# Nanobody variants against a Telluria group substrate-binding protein

The surface this nanobody covers combines a polar helix, a cluster of charged side chains and a largely hydrophobic patch of strands and loops. It belongs to a transporter substrate-binding domain-containing protein from the Telluria group. All structures and outcomes here are computed predictions, and none has been confirmed by experiment.

Target sequence: MQLVTASLPPFSFEEDGVPRGIAVDLVKEAFGRLKVPISITFLPMTRAQTMMASGAADGVFPLAYKEERLSYVSYPREKLVEDAISFFVRQDSDIRYDGDITRLAQYTFGVERGAVYGPNFTQALLSGQIKRTDEAATQAQNVAKLVGRRFDIAVGPRLVMQYSAEVSGHGNAVKELKPAVDLGLVAFLGFSRLKGHSNLIVRYDKVMQEMRKDGTYDRILRNYTRR

Starting nanobody: EVQLVESGGGVVQPGGSLRLSCAASGFPFEYAILYWYRQAAGIERELIASINLGGFTKYVDSVKGRFTISRDNSENTMYLQMNSLRAEDTGLYYCAARLDLGWFKPDIDYWGQGTLVTVSS

Predicted starting complex, target first:
Amino acid sequence: MQLVTASLPPFSFEEDGVPRGIAVDLVKEAFGRLKVPISITFLPMTRAQTMMASGAADGVFPLAYKEERLSYVSYPREKLVEDAISFFVRQDSDIRYDGDITRLAQYTFGVERGAVYGPNFTQALLSGQIKRTDEAATQAQNVAKLVGRRFDIAVGPRLVMQYSAEVSGHGNAVKELKPAVDLGLVAFLGFSRLKGHSNLIVRYDKVMQEMRKDGTYDRILRNYTRR
Amino acid sequence: EVQLVESGGGVVQPGGSLRLSCAASGFPFEYAILYWYRQAAGIERELIASINLGGFTKYVDSVKGRFTISRDNSENTMYLQMNSLRAEDTGLYYCAARLDLGWFKPDIDYWGQGTLVTVSS
Repeated sequence: MQLVTASLPPFSFEEDGVPRGIAVDLVKEAFGRLKVPISITFLPMTRAQTMMASGAADGVFPLAYKEERLSYVSYPREKLVEDAISFFVRQDSDIRYDGDITRLAQYTFGVERGAVYGPNFTQALLSGQIKRTDEAATQAQNVAKLVGRRFDIAVGPRLVMQYSAEVSGHGNAVKELKPAVDLGLVAFLGFSRLKGHSNLIVRYDKVMQEMRKDGTYDRILRNYTRR
Repeated sequence: EVQLVESGGGVVQPGGSLRLSCAASGFPFEYAILYWYRQAAGIERELIASINLGGFTKYVDSVKGRFTISRDNSENTMYLQMNSLRAEDTGLYYCAARLDLGWFKPDIDYWGQGTLVTVSS
């Protein structure tokens, strides 16, 4: 099966030309158990979806649910990956957060340009509860600005932010504030509707359930996350 | 520079036909979901037809069977064939395009400026 993904570390990325990441390793394990050969190609998500819609690709990941995609995508029942949106601060910060964003209204929030956040943070921006943001080109730059005291709070997807901090050498310089701002940001392996994958999707869902029950899912996740 | 330019609007009698065109440039047209919107006087803009990356179409009930959306990726052009036109089809017709950049990335929306369709006797 020809599968296509986009670069989104730690979920999917290339390491010395080899596909790696949480989503990549989960897909490889699942299709290994299914005994179905796969190839994984990295492309921009716009091109990946066009290939799936034409039948040139069998699947695309990680793919969030969108109703407009149902004409060319078959979604499995089982999610592939999930992330949260969280606030991050310097390790030495004394900022307290209990889930009420309005208590942080005095701060400037570091954000990645063009990123989409969950409904809670988005609503806080639109309502004026958050008054100031400072944009970075990448999450690695966002982390570097936080460490460099350009602002006191950065916002991003939990796993993406943790990975960005680790690979930039700032893994011990930042910490996540609890609770998360938004939970349940899920994505799937989307299957091409044109290629008649209905039986394979049922088998895939069963394999994903087995991987969750036998601890394999959590093991793969732990390979890309700090404790 | 991104451009979406509508053409083909005009005045037509009830029961008549028009074909609208939307010429696109400055973005990868073949990767976009394409839309026609309509705005009658005093009413909010409404989605009336869409065509996705695989050529699947959707229509609102008021235009089903009368309007046909199509796309020509080799010409970077979308069309709306409007048949059996009614007075209530009068309005400003907009083309739009959406690029889906993936998980945690916003969709990018592009808009045309509109072409006027008047259905009157």

Residues are numbered sequentially along each chain, not by an antibody scheme. Each variant makes one mutation in the working design, meaning the best binder so far.

1. What does Tyr31Asp do in CDR1? Predicted affinity rises sharply, and this variant becomes the working design. Tyrosine rests against the target's helical Thr46, Arg47 and Thr50. Aspartate still touches Thr46 and Arg47, but adds a salt bridge to Arg47 and a hydrogen bond to Thr50. Binder Glu30 also pairs with that arginine, so complementary charge probably drives the gain.

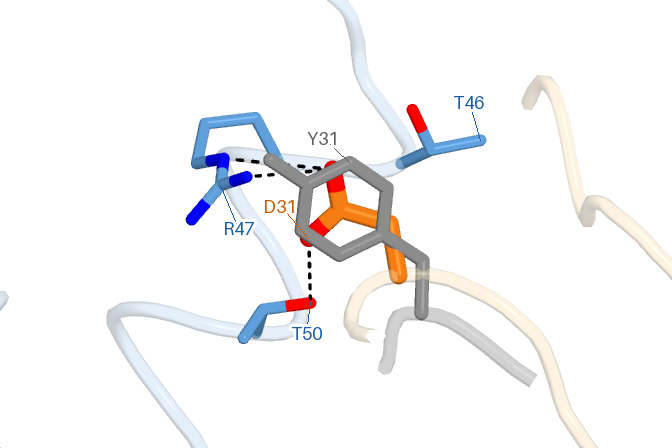
Tyr31Asp beside target Thr46, Arg47 and Thr50, with the old side chain gray, the new one orange and target residues blue. In every panel, a dashed line is a polar contact in that particular model; the text follows the consensus of the predictions, so the two can differ.

2. How does Leu101Trp fare in CDR3? The modelled interface deteriorates badly. Leucine only grazes target Met45 and Thr46, whereas tryptophan lies against Thr46. Binder Phe104 and Pro106 gain contacts with target Val116, while binder Trp103 loses target Glu82. The bulky ring may shift the loop, though these contacts do not explain so large a loss.

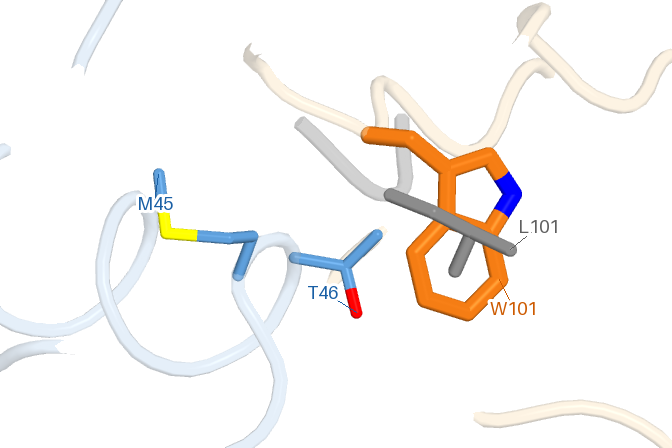
Leu101Trp with target Met45 and Thr46.

3. What follows from Asp100Tyr in the same loop? Predicted affinity falls steeply. Aspartate forms salt bridges with target Lys66 and Arg69, and its backbone hydrogen-bonds to target Gln49. The tyrosine variant cannot be placed reliably, plausibly because a large neutral ring cannot supply that charge pairing.

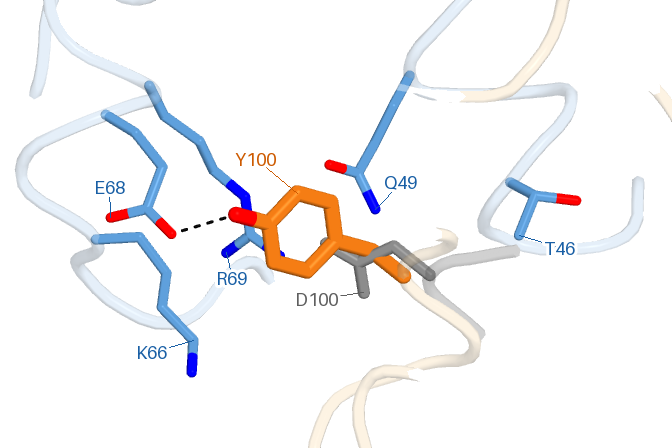
Asp100Tyr with target Gln49, Lys66, Glu68 and Arg69.

4. What if Asp100Gly removes that side chain altogether? Again the modelled interface is far poorer, and no dependable binding arrangement emerges. Glycine adds no bulk, so the missing carboxylate beside target Lys66 and Arg69 is the likelier common cause. Extra loop flexibility may contribute.

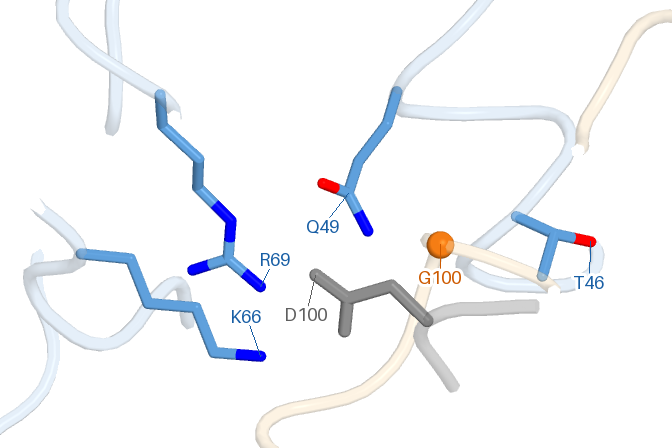
Asp100Gly, laid onto the earlier design's pose, with target Thr46, Gln49, Lys66 and Arg69.

5. How does the design respond to Leu99Gln in CDR3? Predicted affinity falls. Leucine leans on target Thr46, but glutamine finds no lasting partner. The backbone of binder Asp100 also loses its hydrogen bond to target Gln49, although binder Phe104 and Pro106 pick up target Val116. The nonpolar contact may help seat this part of the loop against the helix.

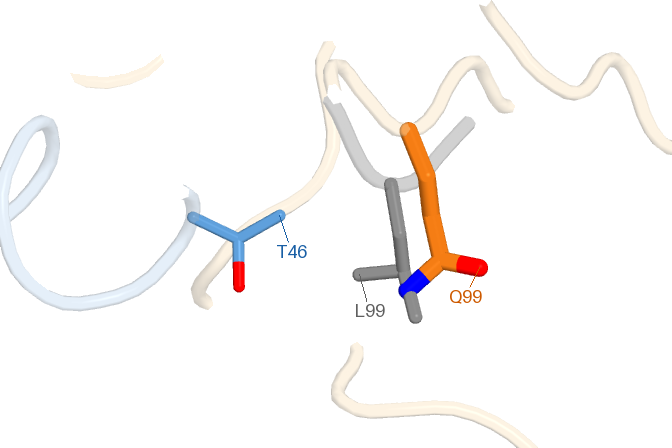
Leu99Gln beside target Thr46.

6. What is the effect of Trp103Met in CDR3? Predicted affinity drops a long way. Tryptophan nestles among target Leu8, Phe11, Pro62 and Ala64 and the stretches Val81 to Asp83 and Leu185 to Ala187. With methionine, the binder's placement becomes uncertain. A slim, flexible chain, though hydrophobic, probably cannot fill the space that the broad indole ring occupies.

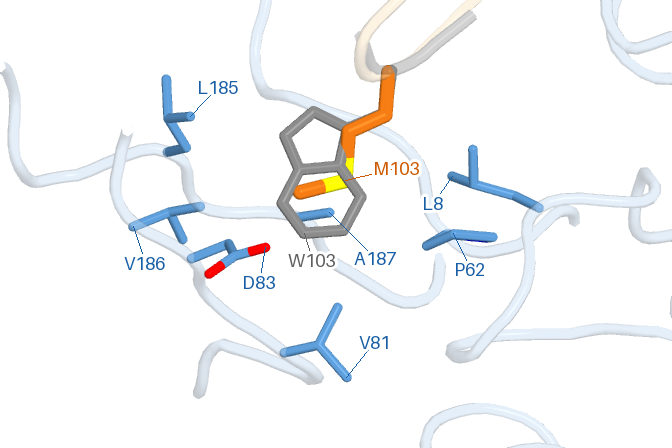
Trp103Met among target Leu8, Pro62, Val81, Asp83 and Leu185 to Ala187.

7. What about the aromatic substitution Trp103Phe? The modelled interface deteriorates markedly. Phenylalanine keeps target Leu8, Phe11, Pro62 and Leu185 to Ala187, but no longer reaches Ala64 or Val81 to Asp83. A new contact between binder Phe104 and target Phe11 does not compensate. The site appears to need the larger ring's reach.

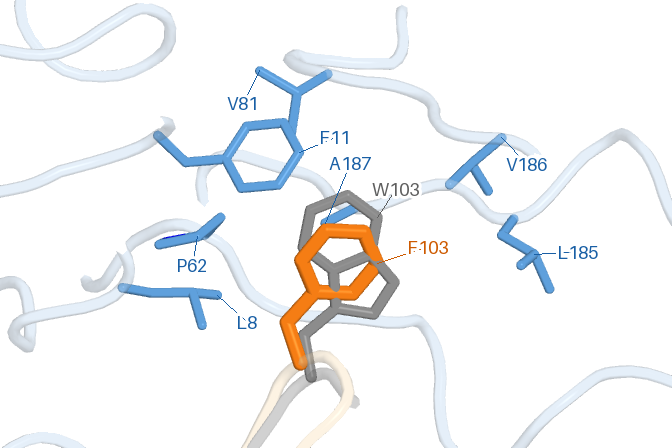
Trp103Phe among target Leu8, Phe11, Pro62, Val81 and Leu185 to Ala187.

8. What happens when Phe104Tyr adds a hydroxyl to the next residue? There is a large fall in predicted affinity. Phenylalanine contacts target Asp83, Pro157 and Leu185. Tyrosine instead meets Leu8, Pro157 and Val160, with a backbone hydrogen bond to Val116, and binder Trp103 gains a hydrogen bond to the target's Val186 backbone. Those bonds may be outweighed by the cost of putting a hydroxyl in mostly nonpolar surroundings.

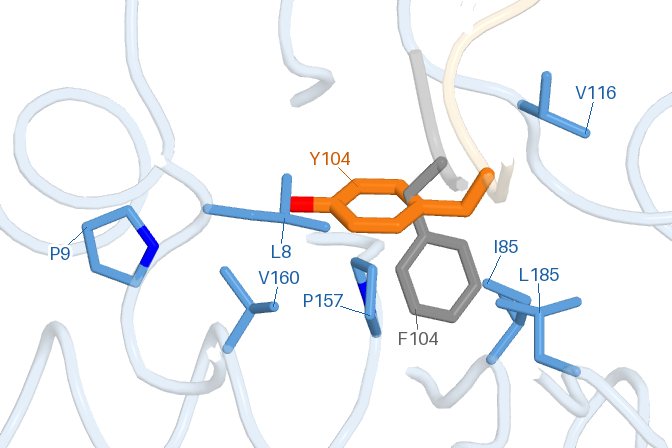
Phe104Tyr with target Leu8, Val116, Pro157, Val160 and Leu185.

9. Further along CDR3, what does Pro106Glu bring? The modelled interface improves, and the mutation joins Asp31 in the working design. Proline touches target Gly114. Glutamate keeps that contact, adds Val116 and hydrogen-bonds to Gly114, backbone to backbone. The backbones of binder Gly102 and Phe104 also gain bonds to target Arg69 and Val116, respectively. Since proline lacks an amide hydrogen, the benefit may owe more to the freed backbone than to the charge.

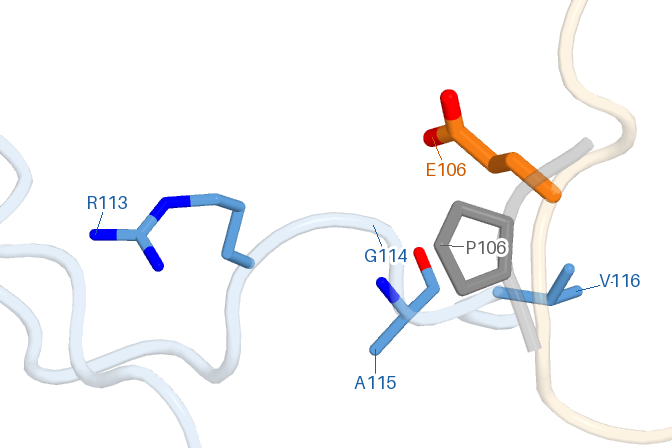
Pro106Glu beside target Arg113, Gly114, Ala115 and Val116.

10. How does Leu101Pro compare with this working design? Its predicted affinity is lower. Like leucine, proline only brushes target Met45 and Thr46, and it also skims Gln49. Binder Asn52 loses contact with target Tyr72, while binder Phe104 gains target Leu8. With so little direct contact, position 101 may act through loop shape, which both proline and tryptophan could disturb.

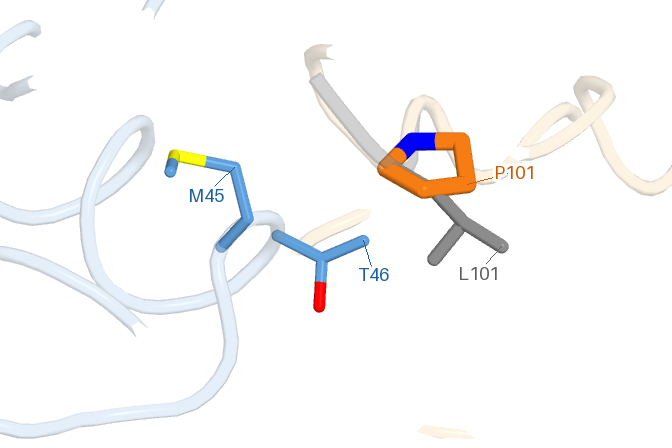
Leu101Pro with target Met45 and Thr46.

11. What does Asp31Lys do back in CDR1? The modelled interface deteriorates severely. Aspartate pairs with target Arg47 and hydrogen-bonds to Thr50, whereas the lysine variant has no trustworthy docked structure. Repulsion between lysine and the target's arginine is a reasonable inference.

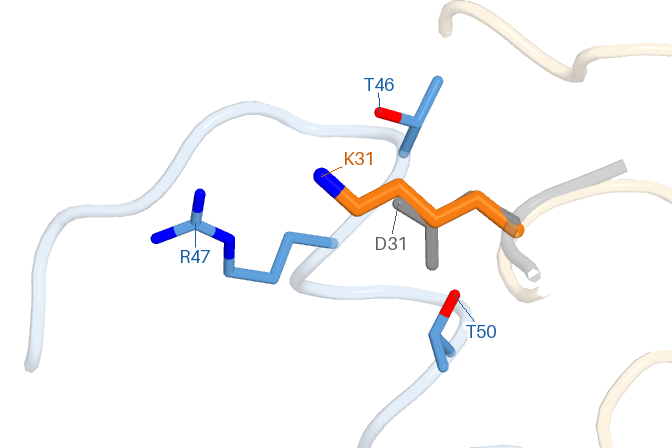
Asp31Lys beside target Thr46, Arg47 and Thr50.

12. Where does Phe104Val leave the binder? Predicted affinity is essentially unchanged, and the working design keeps phenylalanine. Valine gives up target Asp83 and Pro157, gains Leu8, and retains both Leu185 and the backbone bond to Val116. An aromatic ring therefore seems dispensable here.

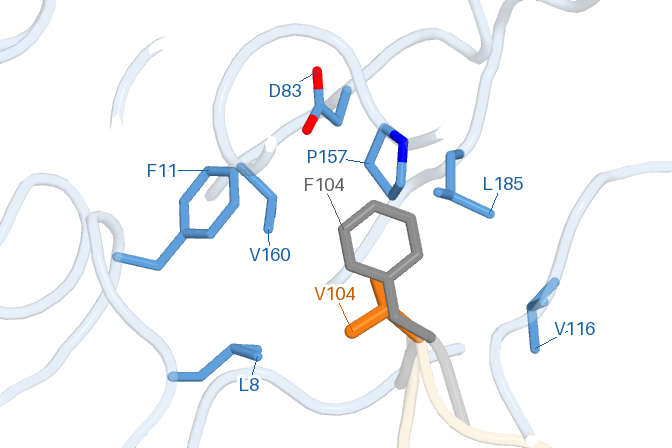
Phe104Val with target Leu8, Asp83, Val116, Pro157 and Leu185.

13. What comes of lengthening the CDR1 acid with Asp31Glu? Predicted affinity declines. Glutamate preserves the salt bridge to target Arg47, but hydrogen-bonds to Thr46 and merely rests on Thr50. Binder Glu30 loses its own bridge to target Arg47. The shorter aspartate apparently lets the neighbouring acids share that arginine.

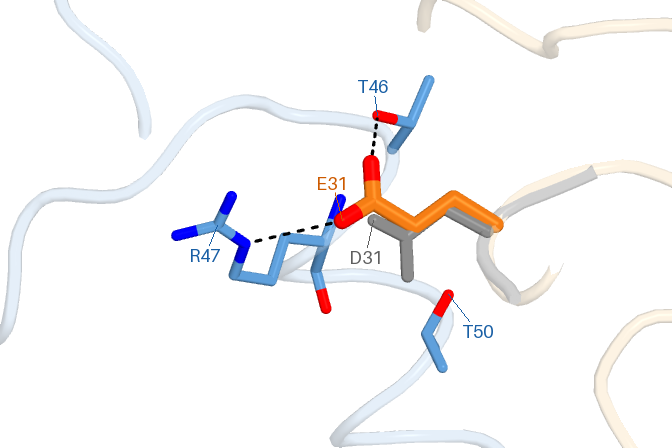
Asp31Glu beside target Thr46, Arg47 and Thr50.

14. How does Trp103Phe behave now that the binder carries Glu106? Once more, predicted affinity falls sharply. The smaller ring loses target Phe11, Ala64 and Val81, and binder Gly102 loses its bond to target Arg69. Binder Arg98 pairs with target Glu68, and binder Phe104 reaches target Leu8 and Phe11, without making up the difference. The predicted preference for tryptophan holds in both backgrounds.

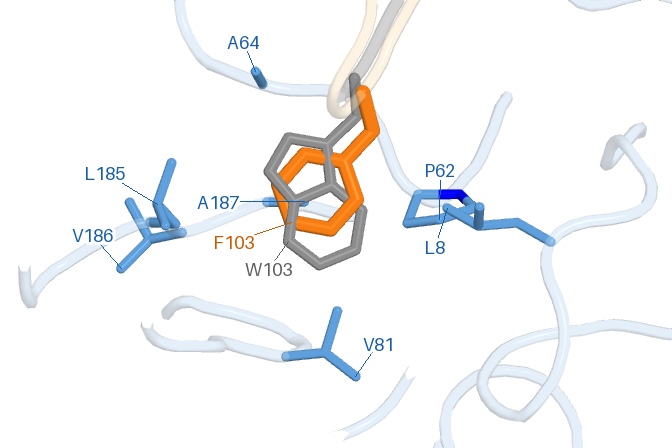
Trp103Phe among target Leu8, Pro62, Ala64, Val81 and Leu185 to Ala187.

15. What results from Phe104Lys? The modelled interface becomes much worse. Phenylalanine's contacts with target Asp83, Pro157 and Leu185 disappear, as does its backbone bond to Val116. Lysine only skirts target Glu112, Gly114 and Val116, and binder Asn52 loses target Tyr72. A charged group is costly to bury, which probably keeps it out of the hydrophobic patch.

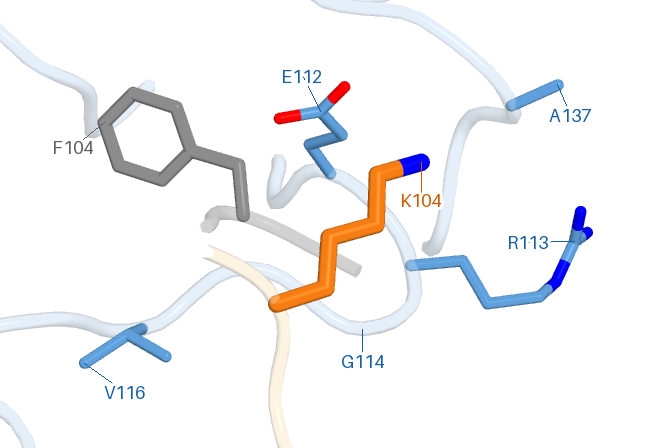
Phe104Lys, with the old binder laid onto the new pose, near target Glu112, Arg113, Gly114 and Val116.

16. And what results from Phe104Leu? Predicted affinity rises, and the working design takes on leucine. It preserves the contacts with target Pro157 and Leu185 and the backbone bond to Val116, dropping only Asp83. No added contact explains the gain. Leucine may simply fit better, reaching Pro157 where valine does not, with less bulk than a ring.

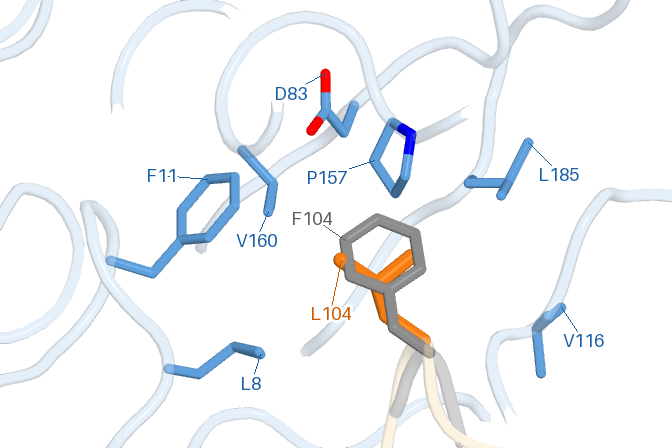
Phe104Leu with target Asp83, Val116, Pro157 and Leu185.

17. What happens when Asp100Gln exchanges an acid for an amide? The modelled interface deteriorates greatly. Glutamine keeps the backbone bond to target Gln49, hydrogen-bonds to Glu68 and Tyr72, and lies against Arg69. However, the salt bridges to Lys66 and Arg69 are gone, and binder Asn52 no longer rests on target Tyr72. Together with the tyrosine and glycine variants, this suggests that the negative charge itself matters.

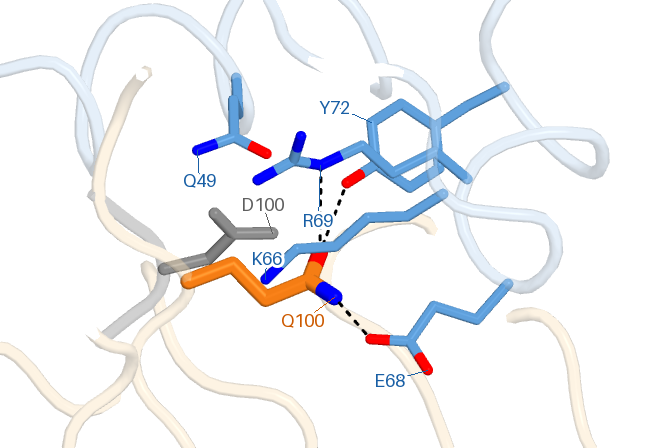
Asp100Gln with target Gln49, Lys66, Glu68, Arg69 and Tyr72.

The best design of the series is Tyr31Asp/Phe104Leu/Pro106Glu. Its interface is confidently modelled, and its predicted affinity is far above that of the start.

Final nanobody: EVQLVESGGGVVQPGGSLRLSCAASGFPFEDAILYWYRQAAGIERELIASINLGGFTKYVDSVKGRFTISRDNSENTMYLQMNSLRAEDTGLYYCAARLDLGWLKEDIDYWGQGTLVTVSS

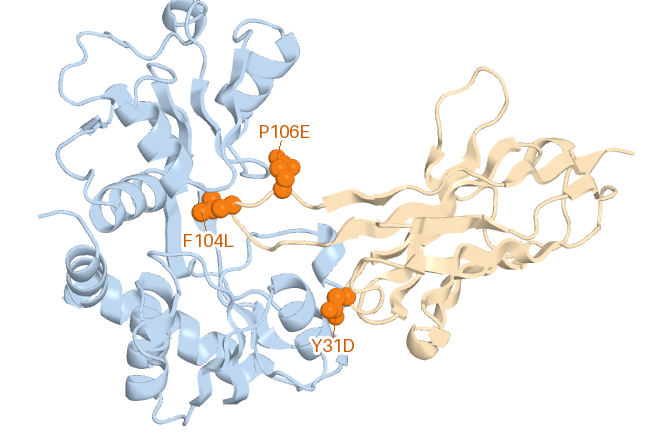
The final complex, with the target pale blue, the binder pale orange and the side chains that differ from the start as orange spheres.

For this target, the predictions favor acidic residues facing its basic side chains and well-fitted hydrophobic residues on its nonpolar patch. Binder position 31 does best with aspartate opposite target Arg47, ahead of glutamate and far ahead of tyrosine or lysine. Position 100 also favors aspartate, paired with target Lys66 and Arg69, and every neutral replacement tried is far poorer. On the patch, binder position 103 calls for the full breadth of tryptophan, with methionine and phenylalanine both falling well short. Position 104 prefers leucine, tolerates valine or phenylalanine, and disfavors tyrosine's hydroxyl and lysine's charge.

Around these anchors, the models favor leucine at binder positions 99 and 101, near target Thr46, and glutamate over proline at 106, where the backbone can bond to target Gly114. They argue against glutamine at 99, against tryptophan or proline at 101, and against assuming that extra hydrogen bonds will repay a lost salt bridge or a poorer hydrophobic fit.